Biochemist: The target is a bacterial phosphoesterase, possibly just one domain of it, and the site is formed mostly by helices and loops.

The target sequence is: MKLAILSDSHDNVWNLEAALKYVQHTDALIFCGDICAPFMLTLLAKNYAKPIYMVFGNNDGDRFNLAAKAAPFDHVTLFGEVMNKELGGKKFYVNHYPEIALEVSRSGDFDVVCYGHDHEYAILQNEDYLVINPGTVMGFAPRKLAACAATFVIYNTVSNRIESFEIVNGENGKEIVAYGN

The starting minibinder, 94 residues long, is: GDDDDISVELLSASYTMRDNEELGYVAVRVDATIRIRDNDTGEEEVYEVTVFYYFGRDEDEPAEVVYETDDKVLTFFLHKVGDRLDVRVRGRSR

Predicted complex (target, then binder):
Amino acid sequence: MKLAILSDSHDNVWNLEAALKYVQHTDALIFCGDICAPFMLTLLAKNYAKPIYMVFGNNDGDRFNLAAKAAPFDHVTLFGEVMNKELGGKKFYVNHYPEIALEVSRSGDFDVVCYGHDHEYAILQNEDYLVINPGTVMGFAPRKLAACAATFVIYNTVSNRIESFEIVNGENGKEIVAYGN
Amino acid sequence: GDDDDISVELLSASYTMRDNEELGYVAVRVDATIRIRDNDTGEEEVYEVTVFYYFGRDEDEPAEVVYETDDKVLTFFLHKVGDRLDVRVRGRSR
């Protein structure tokens, strides 16, 4: 099972559209929080037809309208703060906040732990578990007042492999290139 | 915008807008250059900041986008007036 894992788009419609176009071959999408505007949720749902699993982040303040925008879409699941689900034979724990996710990863209860929030791409893998921060689709780090790489990942539950990608500006619009080397 | 500990000045702003006619909203990207002065030391730094927002059809008040760092809170005020966007920024210490 191939999973697109994205986070922290905020209201960057341009980068979100580019990422979604690239991940159409995946089987499901996990969004690790900070979709922000309710209409960004509608954009996500209209541009990705397979299952979408979402948690809320710190900037998802209009949660009533986020839930209302999700309701018409049978393929969108809003978990609130925490996703705990088996996908492709792997036990997933997803929470937006690094401190909670990193603590949970050390429990040994989950195969894959995903988080976001800090806009800092990070992969930690050992024999027992995998921790994924896909980075930010936004491509800006408000906490540093600085541009950063706009990133997302594709995880294959069968091979246990992660492919990481960056969204960049090319001559003909947004382009997707390999990231994480 | 500022408080007693810092002063924030908008040096320049450029923006792009994309009309989403299906949903009745305008997506906005602002690329701003700001100067932040530490009022105690007189030290100044310049930042290039990117801000994103959606304006609704009936949205006639300034939108507020807040960026928090370890030691600062910046508030960007975005006001869409027809085809133009007015941009302001204020800052305070945390």

How do they meet?

Structural biologist: The binder lays its strands across the target's Trp14, Phe39 and the loop from Met138 to Leu145. All structures and binding effects here are computed, not measured.

Biochemist: The first candidate edits binder tyrosine 25 to phenylalanine, tyrosine 47 to lysine and tyrosine 67 to leucine. What happens?

Structural biologist: Tyr25 rests on the target's Phe39, Tyr47 on its Leu145, and Tyr67 on its Phe140, Pro142 and Leu145. The combination is predicted to be advantageous and becomes the running best. Phe25 keeps its partner, Lys47 only grazes target Lys144 and Leu145, and Leu67 retains just Leu145. These thinner contacts don't explain the gain, and no single edit can take credit.

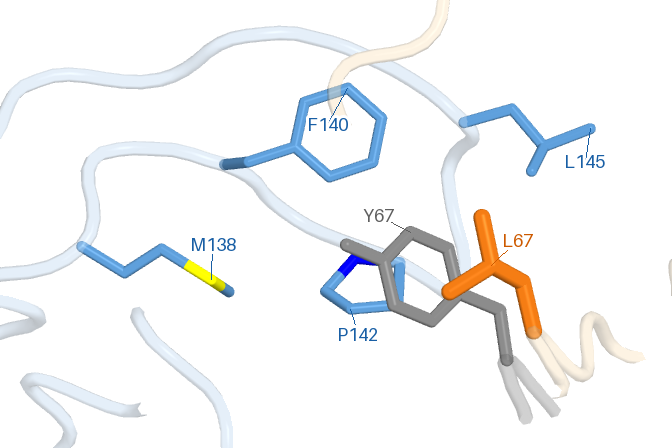
Binder tyrosine 67 to leucine beside target Phe140, Pro142 and Leu145, with the old side chain gray, the new one orange and target residues blue. Each close-up shows one of several predicted models, with close polar atoms joined by dashes; only those that persist from model to model count as bonds in the text.

Biochemist: What about arginine 18 to glycine, tyrosine 53 to histidine and leucine 67 to valine?

Structural biologist: Arg18 lies against target Trp14 and forms a salt bridge with Glu17, Tyr53 brushes target Asp11, and Leu67 meets target Leu145. This set is predicted to be damaging. Gly18 hardly reaches Trp14, His53 still brushes Asp11, and Val67 shifts to target Pro142. Losing arginine's charge pairing and packing is a plausible cause, though glycine may also loosen the strand.

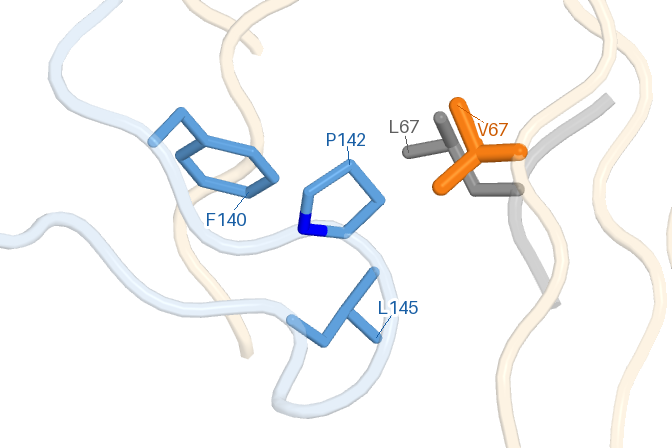
Binder leucine 67 to valine, with target Phe140, Pro142 and Leu145.

Biochemist: And valine 28 to glutamate?

Structural biologist: Val28 only skims target Trp14. The edit is predicted to be deleterious. Glu28 skims it too, so contacts offer no explanation; perhaps glutamate suits the strand less than a beta-branched residue does.

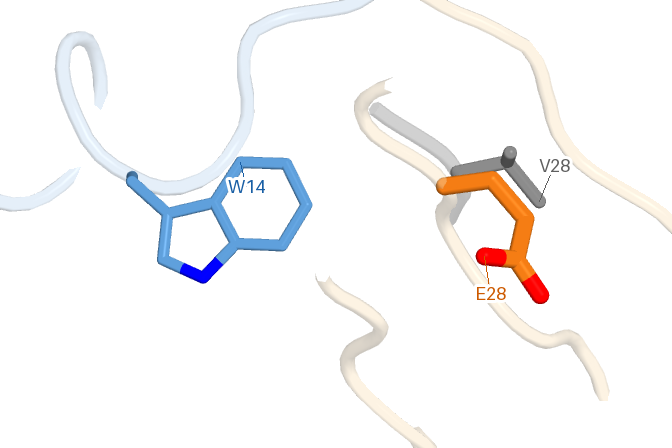
Binder valine 28 to glutamate, with target Trp14.

Biochemist: How does leucine 67 to isoleucine fare?

Structural biologist: Leu67 sits against target Leu145. The swap is predicted to be neutral, so the running best stands. Ile67 meets target Pro142 instead, while binder Val49 picks up Leu145, apparently an even trade of nonpolar contacts.

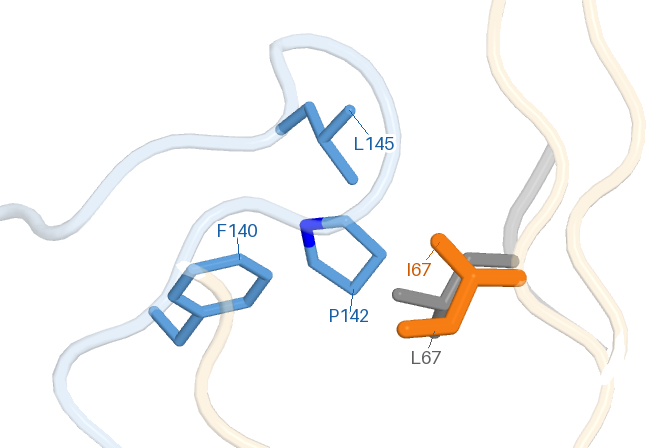
Binder leucine 67 to isoleucine, with target Phe140, Pro142 and Leu145.

Biochemist: What of methionine 17 to isoleucine, arginine 29 to glutamine and threonine 69 to tyrosine?

Structural biologist: Met17 has no consistent partner, Arg29 lies on target Trp14 near the similarly charged Lys174, and Thr69 touches target Arg143 and Leu145. This candidate is predicted to be tolerated, without gain, and isn't kept. Ile17 grazes Trp14, Gln29 holds it without the charge repulsion, and Tyr69 meets target Lys144 and Leu145. Binder Val49 replaces Leu67 against Leu145. Gains and losses may cancel.

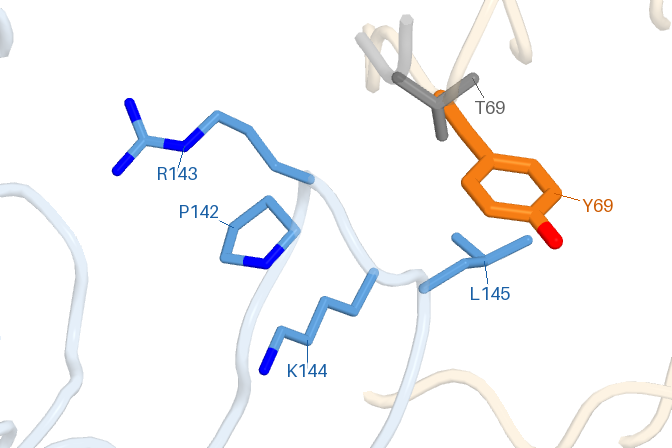
Binder threonine 69 to tyrosine, with target Pro142, Arg143, Lys144 and Leu145.

Biochemist: And leucine 23 to isoleucine?

Structural biologist: Leu23, in a loop, leans on target Thr42. The edit is predicted to be neutral, and leucine stays. Ile23 adds target Leu43 and Lys46, and binder Ala27 gains target Trp14, but binder Leu67 loses Leu145, possibly offsetting the extra packing.

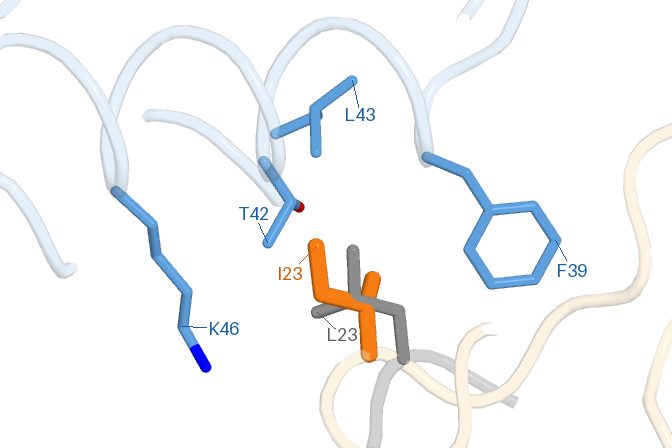
Binder leucine 23 to isoleucine, with target Phe39, Thr42, Leu43 and Lys46.

Biochemist: What does phenylalanine 25 to leucine do?

Structural biologist: Phe25, on the second strand, contacts target Phe39. Replacing it this way is predicted to be severely damaging. Leu25 still reaches Phe39, and binder Asp70 even gains a salt bridge to target Arg143. An aliphatic side chain is probably a poor substitute for packing between two rings.

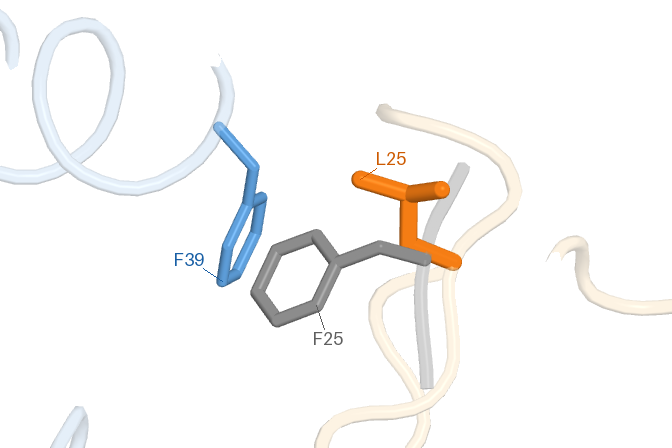
Binder phenylalanine 25 to leucine, with target Phe39.

Biochemist: And phenylalanine 25 to glutamate?

Structural biologist: Starting from the same contact with target Phe39, this edit is predicted to be deleterious. Glu25 also reaches Phe39, again suggesting that the ring matters. The contacts don't show why glutamate costs less than leucine.

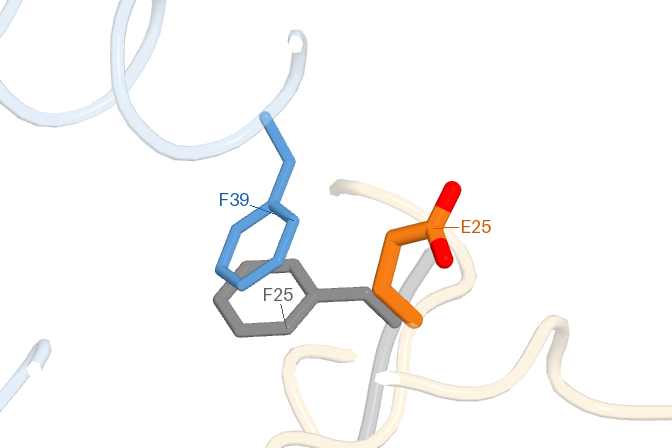
Binder phenylalanine 25 to glutamate, with target Phe39.

Biochemist: How about phenylalanine 25 to valine, arginine 29 to methionine and phenylalanine 52 to aspartate?

Structural biologist: Phe25 meets target Phe39, Arg29 meets target Trp14, and Phe52 spans target Asp11, Asn12, Trp14 and Met138. Together the edits are predicted to be strongly deleterious. The binder can't be placed reliably, so new contacts are unknown. Likely burdens include removing two rings and putting a negative charge near Asp11.

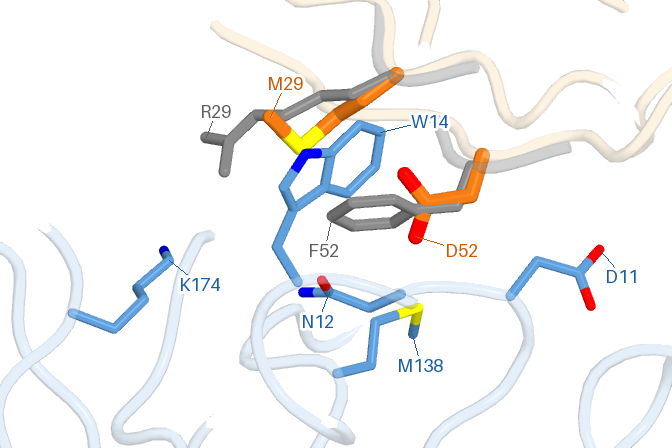
Binder phenylalanine 52 to aspartate and arginine 29 to methionine, overlaid on the earlier pose, with target Asp11, Asn12, Trp14, Met138 and Lys174.

Biochemist: What follows from glutamate 48 to isoleucine?

Structural biologist: Glu48 has only glancing contact with target Phe140 and Leu145. Isoleucine is predicted to be neutral and isn't carried forward. It stays just as peripheral, which probably explains the indifference.

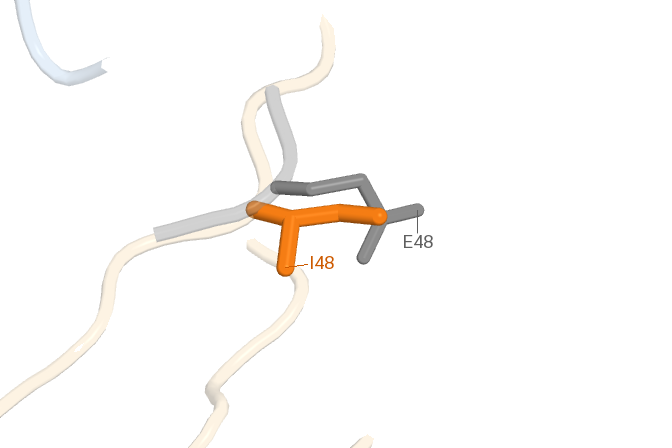
Binder glutamate 48 to isoleucine, with no target residue near enough to draw.

Biochemist: And threonine 16 to lysine, leucine 23 to alanine and tyrosine 53 to phenylalanine?

Structural biologist: Thr16 rests on target Trp14 and Leu23 on target Thr42, while Tyr53 grazes target Asp11. The trio is predicted to be highly damaging. Lys16 and Phe53 keep those contacts, but Ala23 has no lasting partner. Binder Ala27 also loses target Val13, while binder Tyr54 gains Asp11. Shortening Leu23 may unseat its loop, although the edits aren't separated.

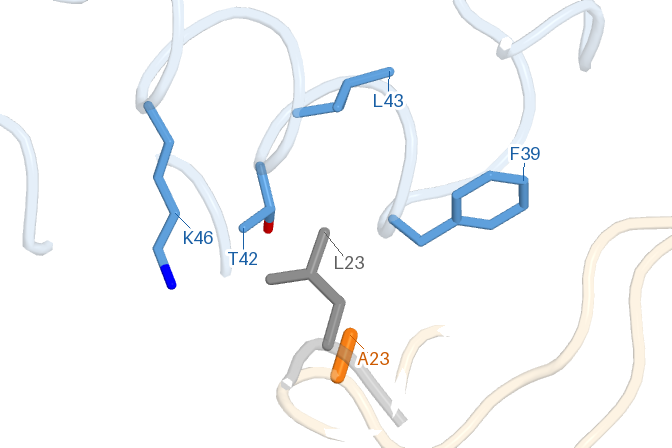
Binder leucine 23 to alanine, with target Phe39, Thr42, Leu43 and Lys46.

Biochemist: What about leucine 67 to tyrosine?

Structural biologist: Leu67 touches only target Leu145. Restoring the starting residue is predicted to be beneficial, giving a new running best. Tyr67 covers target Phe140, Pro142 and Leu145, so its broad ring seems to span a patch that leucine, isoleucine and valine only partly reach. The first candidate's gain therefore probably comes from position 25, 47 or both.

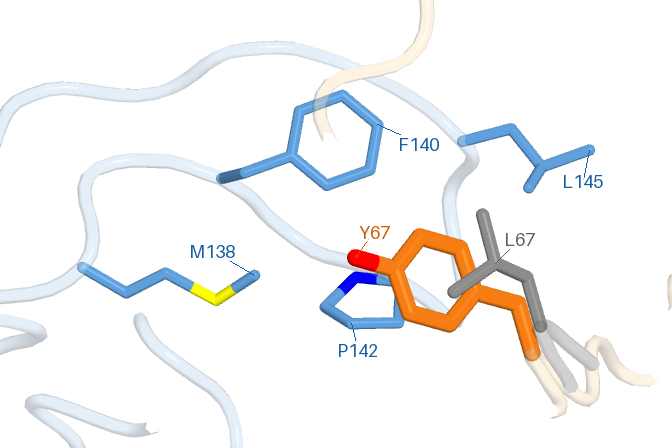
Binder leucine 67 to tyrosine, with target Met138, Phe140, Pro142 and Leu145.

Biochemist: How does glutamate 22 to tryptophan fare?

Structural biologist: Glu22, in a loop, forms a salt bridge with target Lys46. Tryptophan here is predicted to be severely deleterious. No trustworthy arrangement of the complex emerges. The charge pairing necessarily goes, and the bulky ring may also be hard to accommodate.

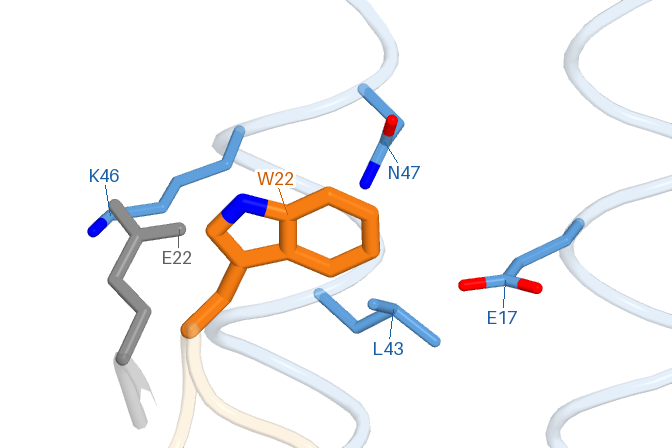
Binder glutamate 22 to tryptophan, overlaid on the earlier pose, with target Glu17, Leu43, Lys46 and Asn47.

Biochemist: And arginine 18 to asparagine, glutamate 48 to tryptophan and tyrosine 54 to phenylalanine?

Structural biologist: Arg18 engages target Trp14 and Glu17, Glu48 skims target Phe140 and Leu145, and Tyr54 lies on target Ala37 and Phe39. This combination is predicted to be very damaging, leaving the binder's placement uncertain. Both candidates lacking Arg18 suffer, which points toward its salt bridge, but neither isolates it.

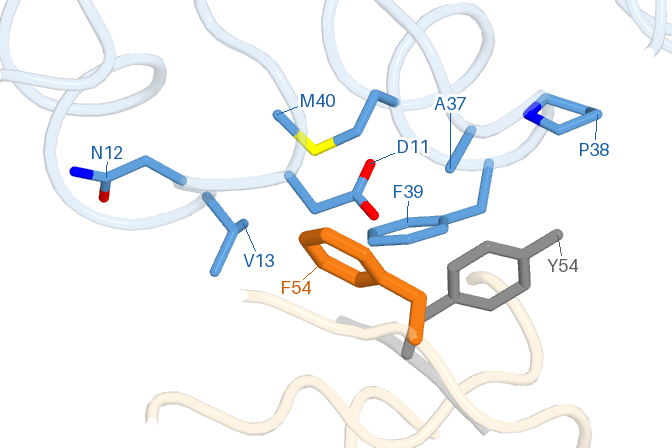
Binder tyrosine 54 to phenylalanine, overlaid on the earlier pose, with target Asp11, Ala37, Phe39 and Met40.

Biochemist: What does tyrosine 54 to valine do?

Structural biologist: Tyr54, on the third strand, contacts target Ala37 and Phe39. The edit is predicted to be advantageous and joins the running best. Val54 keeps both partners, adds target Asp11 and Met40, and makes a backbone hydrogen bond to Asp11. The smaller side chain may let the strand settle closer. Binder Leu23, Ala27 and Lys47 gain target Leu43, Trp14 and Leu145, respectively. Binder Glu22 loses its salt bridge, so that pairing appears dispensable here.

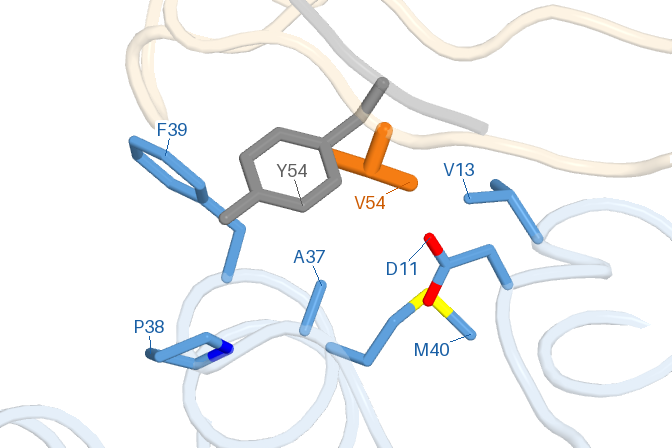
Binder tyrosine 54 to valine, with target Asp11, Ala37, Phe39 and Met40.

Biochemist: And alanine 27 to valine?

Structural biologist: Ala27, on the second strand, nestles against target Val13 and Trp14. Valine is predicted to be strongly damaging. There is no dependable model of its contacts, but two extra methyl groups probably overfill a tight space.

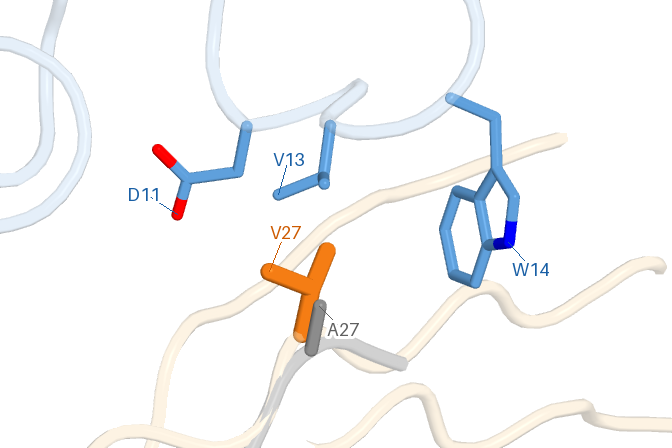
Binder alanine 27 to valine, overlaid on the earlier pose, with target Asp11, Val13 and Trp14.

Biochemist: Which candidate ranks best overall?

Structural biologist: The one carrying tyrosine 25 to phenylalanine, tyrosine 47 to lysine and tyrosine 54 to valine. Its predicted binding is far better than the starting design's, and its interface is modelled with confidence.

Its sequence is: GDDDDISVELLSASYTMRDNEELGFVAVRVDATIRIRDNDTGEEEVKEVTVFYVFGRDEDEPAEVVYETDDKVLTFFLHKVGDRLDVRVRGRSR

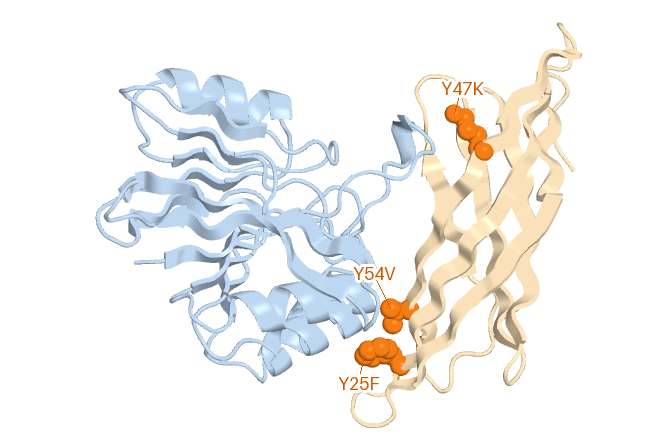
The whole final complex, with the target pale blue, the binder pale orange and side chains that differ from the start as orange spheres.

Biochemist: So what does this target want from a binder?

Structural biologist: The predictions favor aromatic rings on its nonpolar patches: binder Phe25 against target Phe39, and binder Tyr67 across target Phe140, Pro142 and Leu145. They favor compact side chains elsewhere, with binder Ala27 against target Val13 and Trp14, and binder Val54 where the backbone can bond to target Asp11. Less certainly, since the evidence comes from combined edits, they favor keeping binder Phe52 on target Trp14 and Met138, binder Arg18 paired with target Glu17, and a leucine-sized residue at 23 against target Thr42. They argue against losing the ring at binder position 25, adding bulk at 27, or placing tryptophan at 22 or glutamate at 28.